Side-chain requirements of a nanobody against a Streptomyces carrier domain-containing protein

The target was a carrier domain-containing protein from Streptomyces, or possibly one domain of it: MNEINSVEDLCALIQSRITWARGEEPQTLAPDTPLLESGLLDSLAIMEIVAALDKQAGVELPETEIVAANFRTPLALWAVVQAAPRGAQA

The starting nanobody, numbered sequentially rather than by an antibody scheme, was: QVQLVESGGGLVQAGGSLRLSCAASGFTFSINVMAWFRRAPGKEREFVAAINWSGGRTYYADSVKGRFTISRDHAKNTVSLQMNSLRPEDTAVYYCAALRLLPSSSSPPEISLYWGQGTRVTVSA

The two are predicted to dock like this:
Amino acid sequence: MNEINSVEDLCALIQSRITWARGEEPQTLAPDTPLLESGLLDSLAIMEIVAALDKQAGVELPETEIVAANFRTPLALWAVVQAAPRGAQA
Amino acid sequence: QVQLVESGGGLVQAGGSLRLSCAASGFTFSINVMAWFRRAPGKEREFVAAINWSGGRTYYADSVKGRFTISRDHAKNTVSLQMNSLRPEDTAVYYCAALRLLPSSSSPPEISLYWGQGTRVTVSA
């Protein structure tokens, strides 16, 4: 049960779900790293991140929050994670 | 009209098997990922499995890994979930989900998430 307690923890989680090109070193992510415009996140990675938040952070993102604005950067996603109710997800 | 329709749910004895299907229709663009989630009575949403539509890459929750297999059929535009070695704790409403990611260098990226109505699976002891 890994916990997500900081934006840096979220950066590491996101990095772990990115498919890096063969031979490419994984990029260290900053809170302001563009994720969608850069092409770093693909659709499976988004689903894996949603699943990891459910499991590791105990945070069920509402379906209405699974939108591009919230996945543009780790910081944008972190704001939604912090705002999400714990336990009985909304 | 985007539509996801699940089928294949039902009652099954523990240790048994069941195959769920989800048919996708009304999409004018390719779906990028299809997934299964489930919700047991009084429980939180739980991710089950996902599959990359074009490349076939998969991801499974630890609780189902080795027992469940997600697959896709491009010709029928369907995704299936083969559930083996079922346990009473697998009892839930299973939801098909589809995610579209519209990347563009000339316009803002867009994420669209679509859900089916769910199909009930009951695993009796």

All structures and binding changes described here were computational predictions, not experimental observations.

The first mutant, V33T, altered a CDR1 valine that lay against target S43, L44 and M47. It was predicted to improve binding and became the current lead. Threonine kept those contacts and hydrogen-bonded to S43 and the L44 backbone, probably benefiting from a hydroxyl that added no bulk.

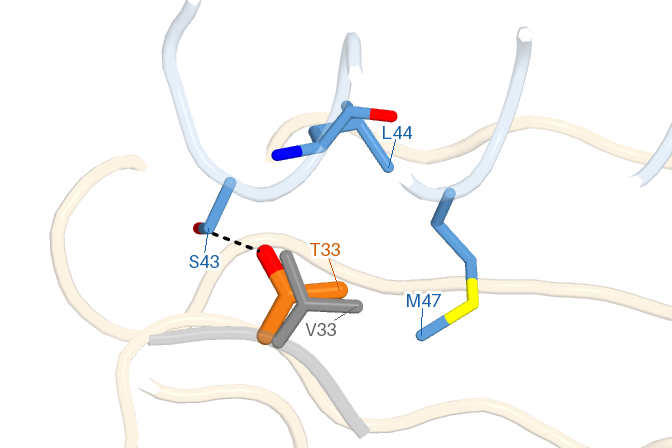
V33T beside target S43, L44 and M47, with the old side chain gray, the new one orange and target residues blue. Here and below, any dashes link polar atoms that lie close in one sampled model; the description keeps to bonds found in a majority of the models.

I111M+L113Y changed CDR3, where I111 sat against target I46, I66, V67, A68 and F71, and L113 against I66. A large loss was predicted. The complex could not be modelled reliably, so neither mutation could be singled out.

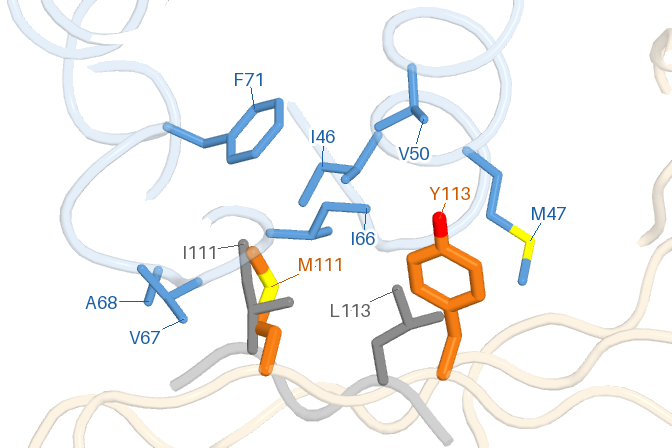
I111M+L113Y with target I46, M47, I66 and F71.

In I51F+L99V, CDR2 residue I51 had only grazed target L44, whereas CDR3 residue L99 had contacted target S43, I46 and M47. The pair was predicted to impair binding severely. F51 made no stable contact, V99 no longer reached I46, and binder A35 lost M47. Looser hydrophobic packing was a plausible cause, although the bulky phenylalanine may also have contributed.

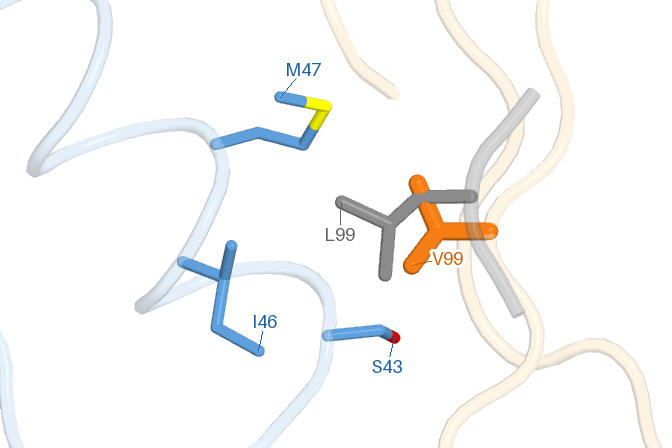
L99V with target S43, I46 and M47.

L101W+I111M replaced a CDR3 leucine touching target D42, S43 and I46, along with the isoleucine on the target's hydrophobic patch. The result was a predicted loss. Both positions kept their partners and tryptophan added target L36, so the contacts did not explain it.

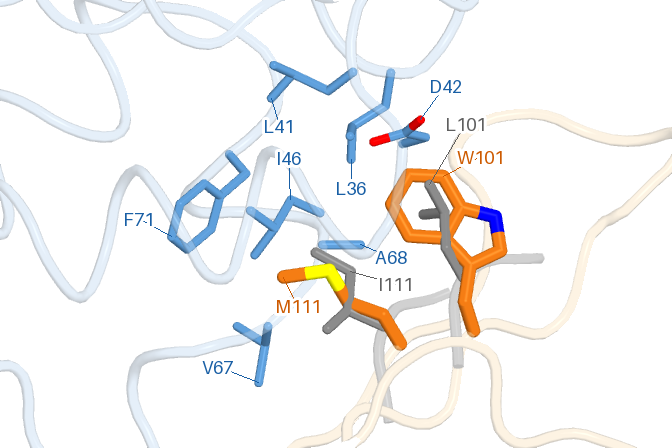
L101W+I111M with target L36, D42, I46 and F71.

R57A+I111Y altered the same isoleucine and a CDR2 arginine that hydrogen-bonded to target T19, formed a salt bridge with D42 and lay against L44. The predicted loss was large, and no dependable binding mode emerged. Removal of the charge pair, crowding by tyrosine, or both may have been responsible.

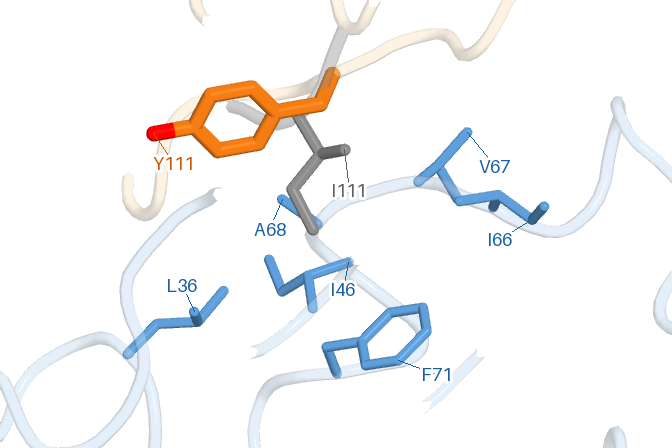
I111Y with target L36, I46, I66 and F71.

L102R placed a charge at a CDR3 position with no consistent target contact. Predicted binding was essentially unchanged, and leucine was retained. Arginine likewise found no lasting partner, which probably accounted for the indifference.

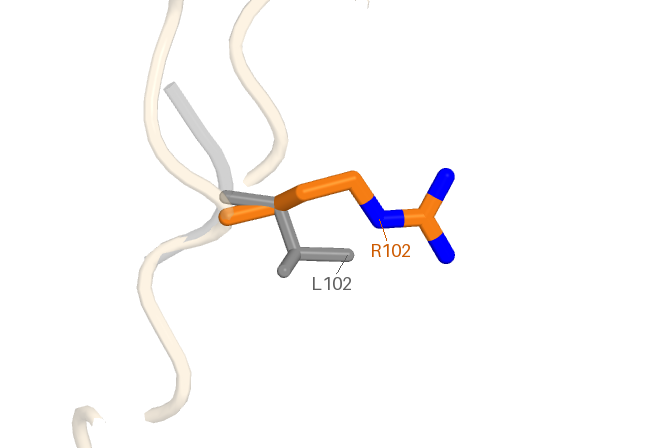
L102R, with no target residue near enough to draw.

L99E made an acid of the leucine resting on target S43, I46 and M47. It was predicted to impair binding greatly. The nanobody could not be placed with confidence, perhaps because burying a charge against this largely nonpolar surface was costly.

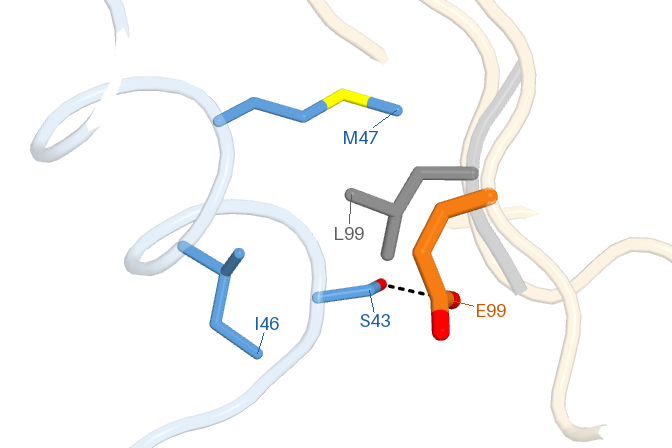
L99E with target S43, I46 and M47.

T33D+Y59N replaced the threonine bonded to target S43 and L44 and a CDR2 tyrosine lying against target E48. A large predicted loss followed. N59 gained a hydrogen bond to E48 and D33 kept one to S43, but D33 lost L44 and M47 and sat near target D42. Among other shifts, binder R45 lost its salt bridge to target D54. Repulsion between D33 and D42 was a likely contributor, though it was not tested alone.

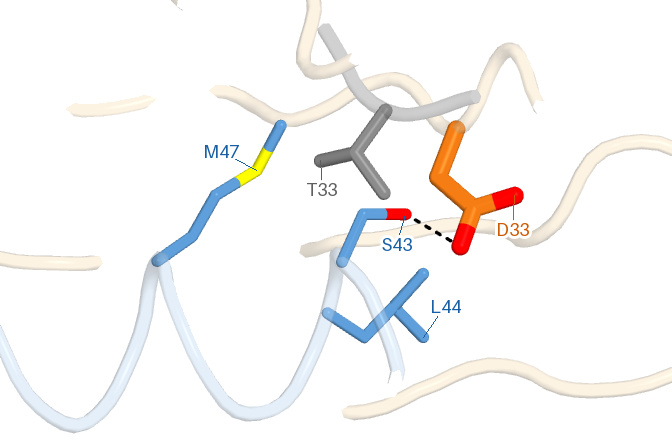
T33D with target S43, L44 and M47.

T28I+L113M combined a CDR1 position lacking stable contacts with the leucine that touched target I66. This mutant was predicted to improve binding and became the current lead. I28 remained unengaged, while M113 kept I66 and reached target M47 and E63, although binder L99 lost M47. The longer reach of methionine may have helped, but the mutations were not separated.

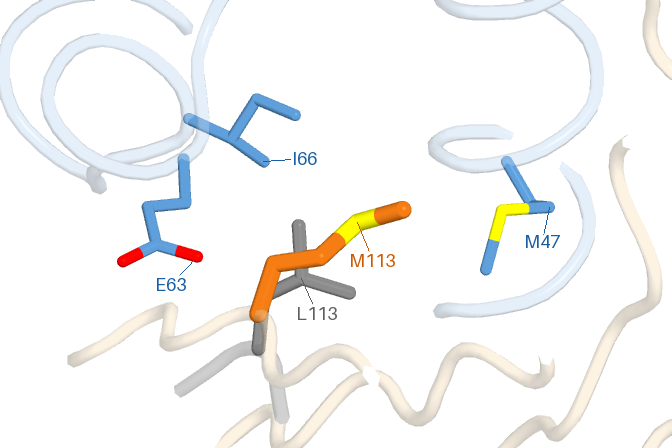
L113M with target M47, E63 and I66.

N52G+R57Y changed two CDR2 residues that contacted target L44, the arginine also engaging T19 and D42. The predicted loss was severe. G52 made no stable contact and Y57 retained only L44. Binder T33 also lost its hold on L44, and binder R45 its hydrogen bond to the target L61 backbone, suggesting a wider loosening of the polar interactions.

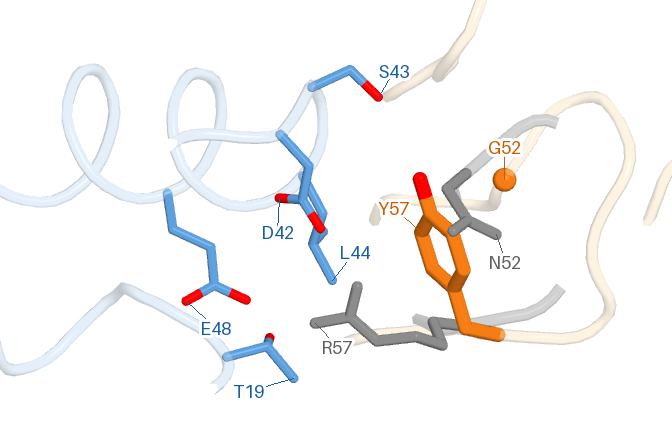
N52G+R57Y with target T19, D42 and L44.

In I111L+S112M, the isoleucine had covered the target's hydrophobic patch, by now including L36, and the serine had merely brushed target I66. The pair was predicted to impair binding. L111 lost L36 and M112 stayed marginal, so the differently branched leucine may have fitted less well, although an effect of methionine could not be excluded.

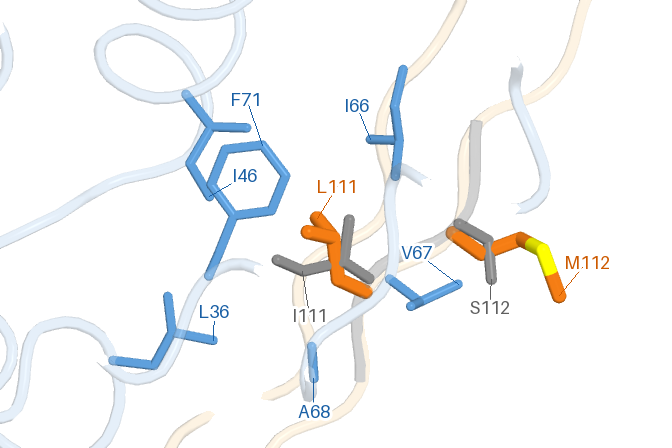
I111L+S112M with target L36, I46, I66 and F71.

L99K introduced a positive charge where leucine touched target S43 and I46. It gave a large predicted loss and no reliable model of the complex. Together with L99E, this suggested that the site disfavored charge of either sign.

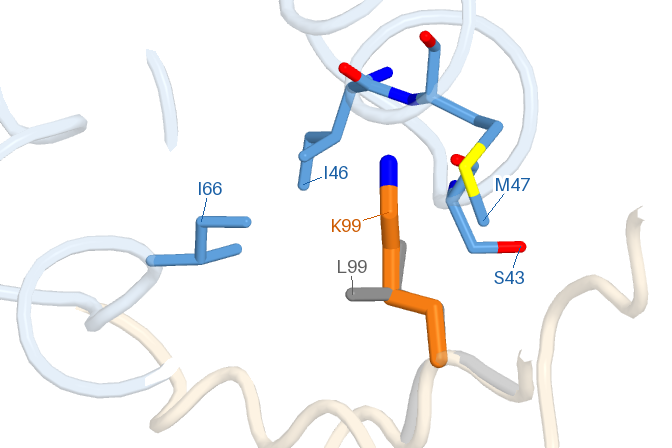
L99K laid onto the earlier design's pose, with target S43, I46, M47 and I66.

N32D altered a CDR1 asparagine adjoining target S43. No appreciable change in binding was predicted, and the current lead stood. Aspartate scarcely reached S43, implying that this contact contributed little.

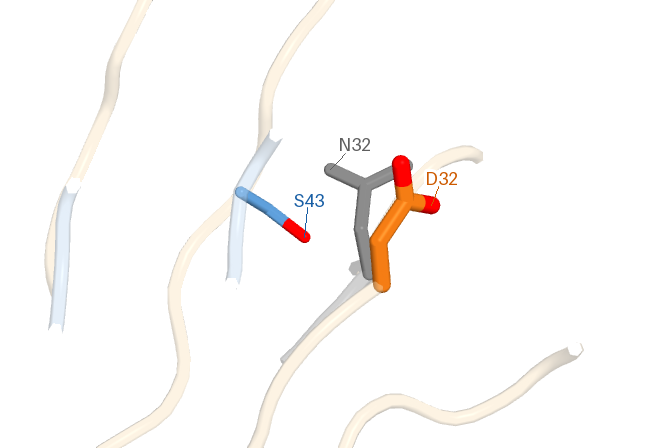
N32D with target S43.

T33Y+R57M replaced the threonine hydrogen-bonded to target S43 and L44 and the arginine engaging target T19 and D42. It was predicted to impair binding sharply. The arrangement of the complex was uncertain, but lost polar bonds and a large ring in place of a small side chain were both plausible causes.

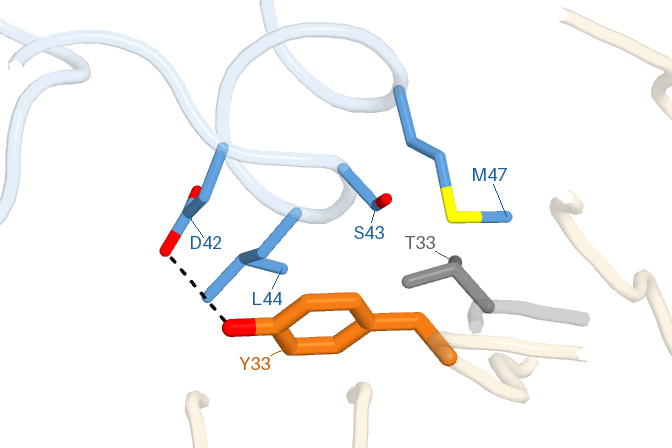
T33Y with target D42, S43, L44 and M47.

P103V+M113F changed a CDR3 proline without a regular partner and the methionine lying across target M47, E63 and I66. A predicted gain made this mutant the current lead. V103 only skimmed target L36, and F113 kept the same neighbors as methionine. The ring may have filled that space better, or removing proline may have relaxed the loop, but the contacts could not decide between these.

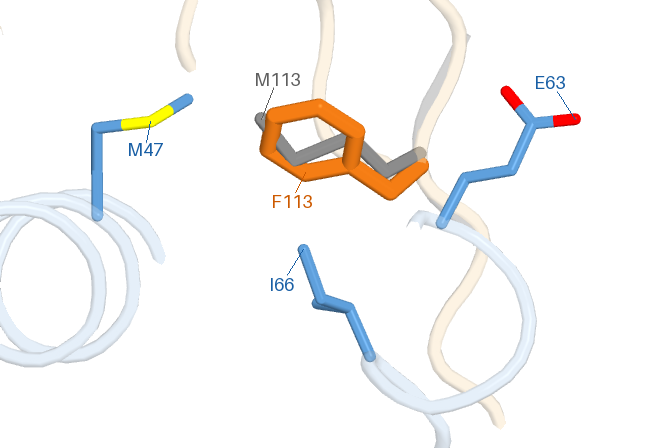
M113F with target M47, E63 and I66.

V103F+P109N altered the valine near target L36 and a CDR3 proline resting on target L36 and E37. A large loss was predicted. F103 made only glancing contact with target L36 and L41, N109 hydrogen-bonded to the L36 backbone but lost E37, and binder L99 regained target M47. The rigidity of P109 may have mattered more than the new bond, or phenylalanine may have distorted the loop.

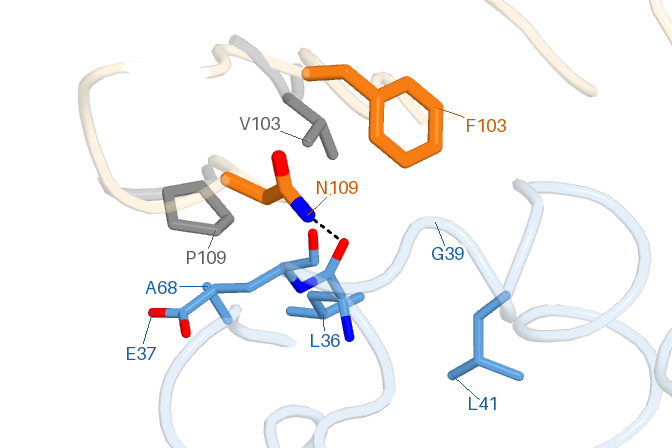
V103F+P109N with target L36, E37 and L41.

E110V+I111V replaced a glutamate that hardly met target A68 and the isoleucine on the hydrophobic patch. Predicted binding stayed about level, so neither mutation was kept. V110 remained peripheral, while V111 lost target I46 and F71. Either those contacts were dispensable or E110V offset their loss.

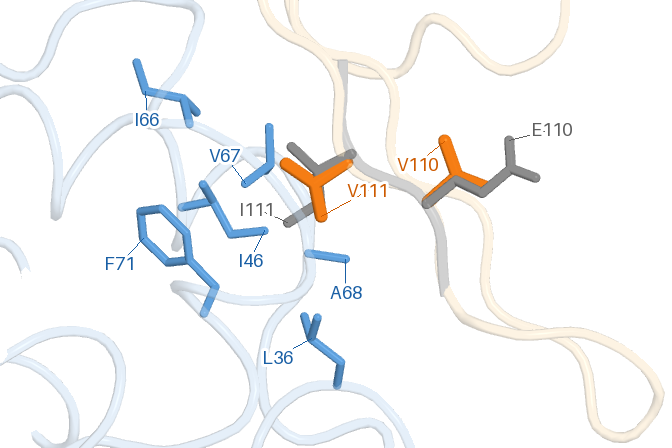
E110V+I111V with target L36, I46, A68 and F71.

The best design overall carried T28I+V33T+P103V+L113F, with a confidently modelled interface and a large predicted gain over the start. Its sequence was: QVQLVESGGGLVQAGGSLRLSCAASGFIFSINTMAWFRRAPGKEREFVAAINWSGGRTYYADSVKGRFTISRDHAKNTVSLQMNSLRPEDTAVYYCAALRLLVSSSSPPEISFYWGQGTRVTVSA

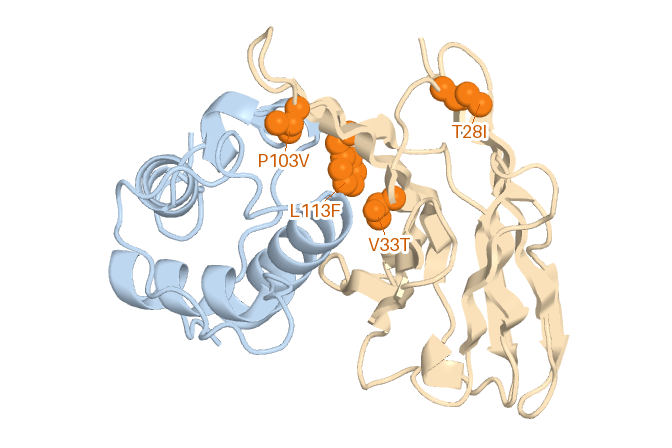
The final complex, with the target pale blue, the binder pale orange and side chains differing from the start as orange spheres.

Taken together, the predictions favored a binder that covered the target's hydrophobic surface around L36, I46, M47, I66 and F71 with nonpolar CDR3 side chains: leucines at 99 and 101, proline at 109, a beta-branched residue such as isoleucine at 111, and phenylalanine at 113. Beside this core they favored a small hydrogen-bonding threonine at 33, facing target S43 and L44, and arginine at 57, facing target T19 and D42. Of these preferences, only those at 33 and 99 rested on single mutations. The framework, never varied, supplied salt bridges from R39 and R45 to target E60 and D54, and aromatic packing from F37, F47 and W115.

The predictions disfavored charge at binder position 99 most directly. Paired mutants also argued against an acid or a large ring at 33, removal of R57 or P109, and methionine, leucine or tyrosine at 111. Peripheral positions 32 and 102 accepted a charge without predicted benefit.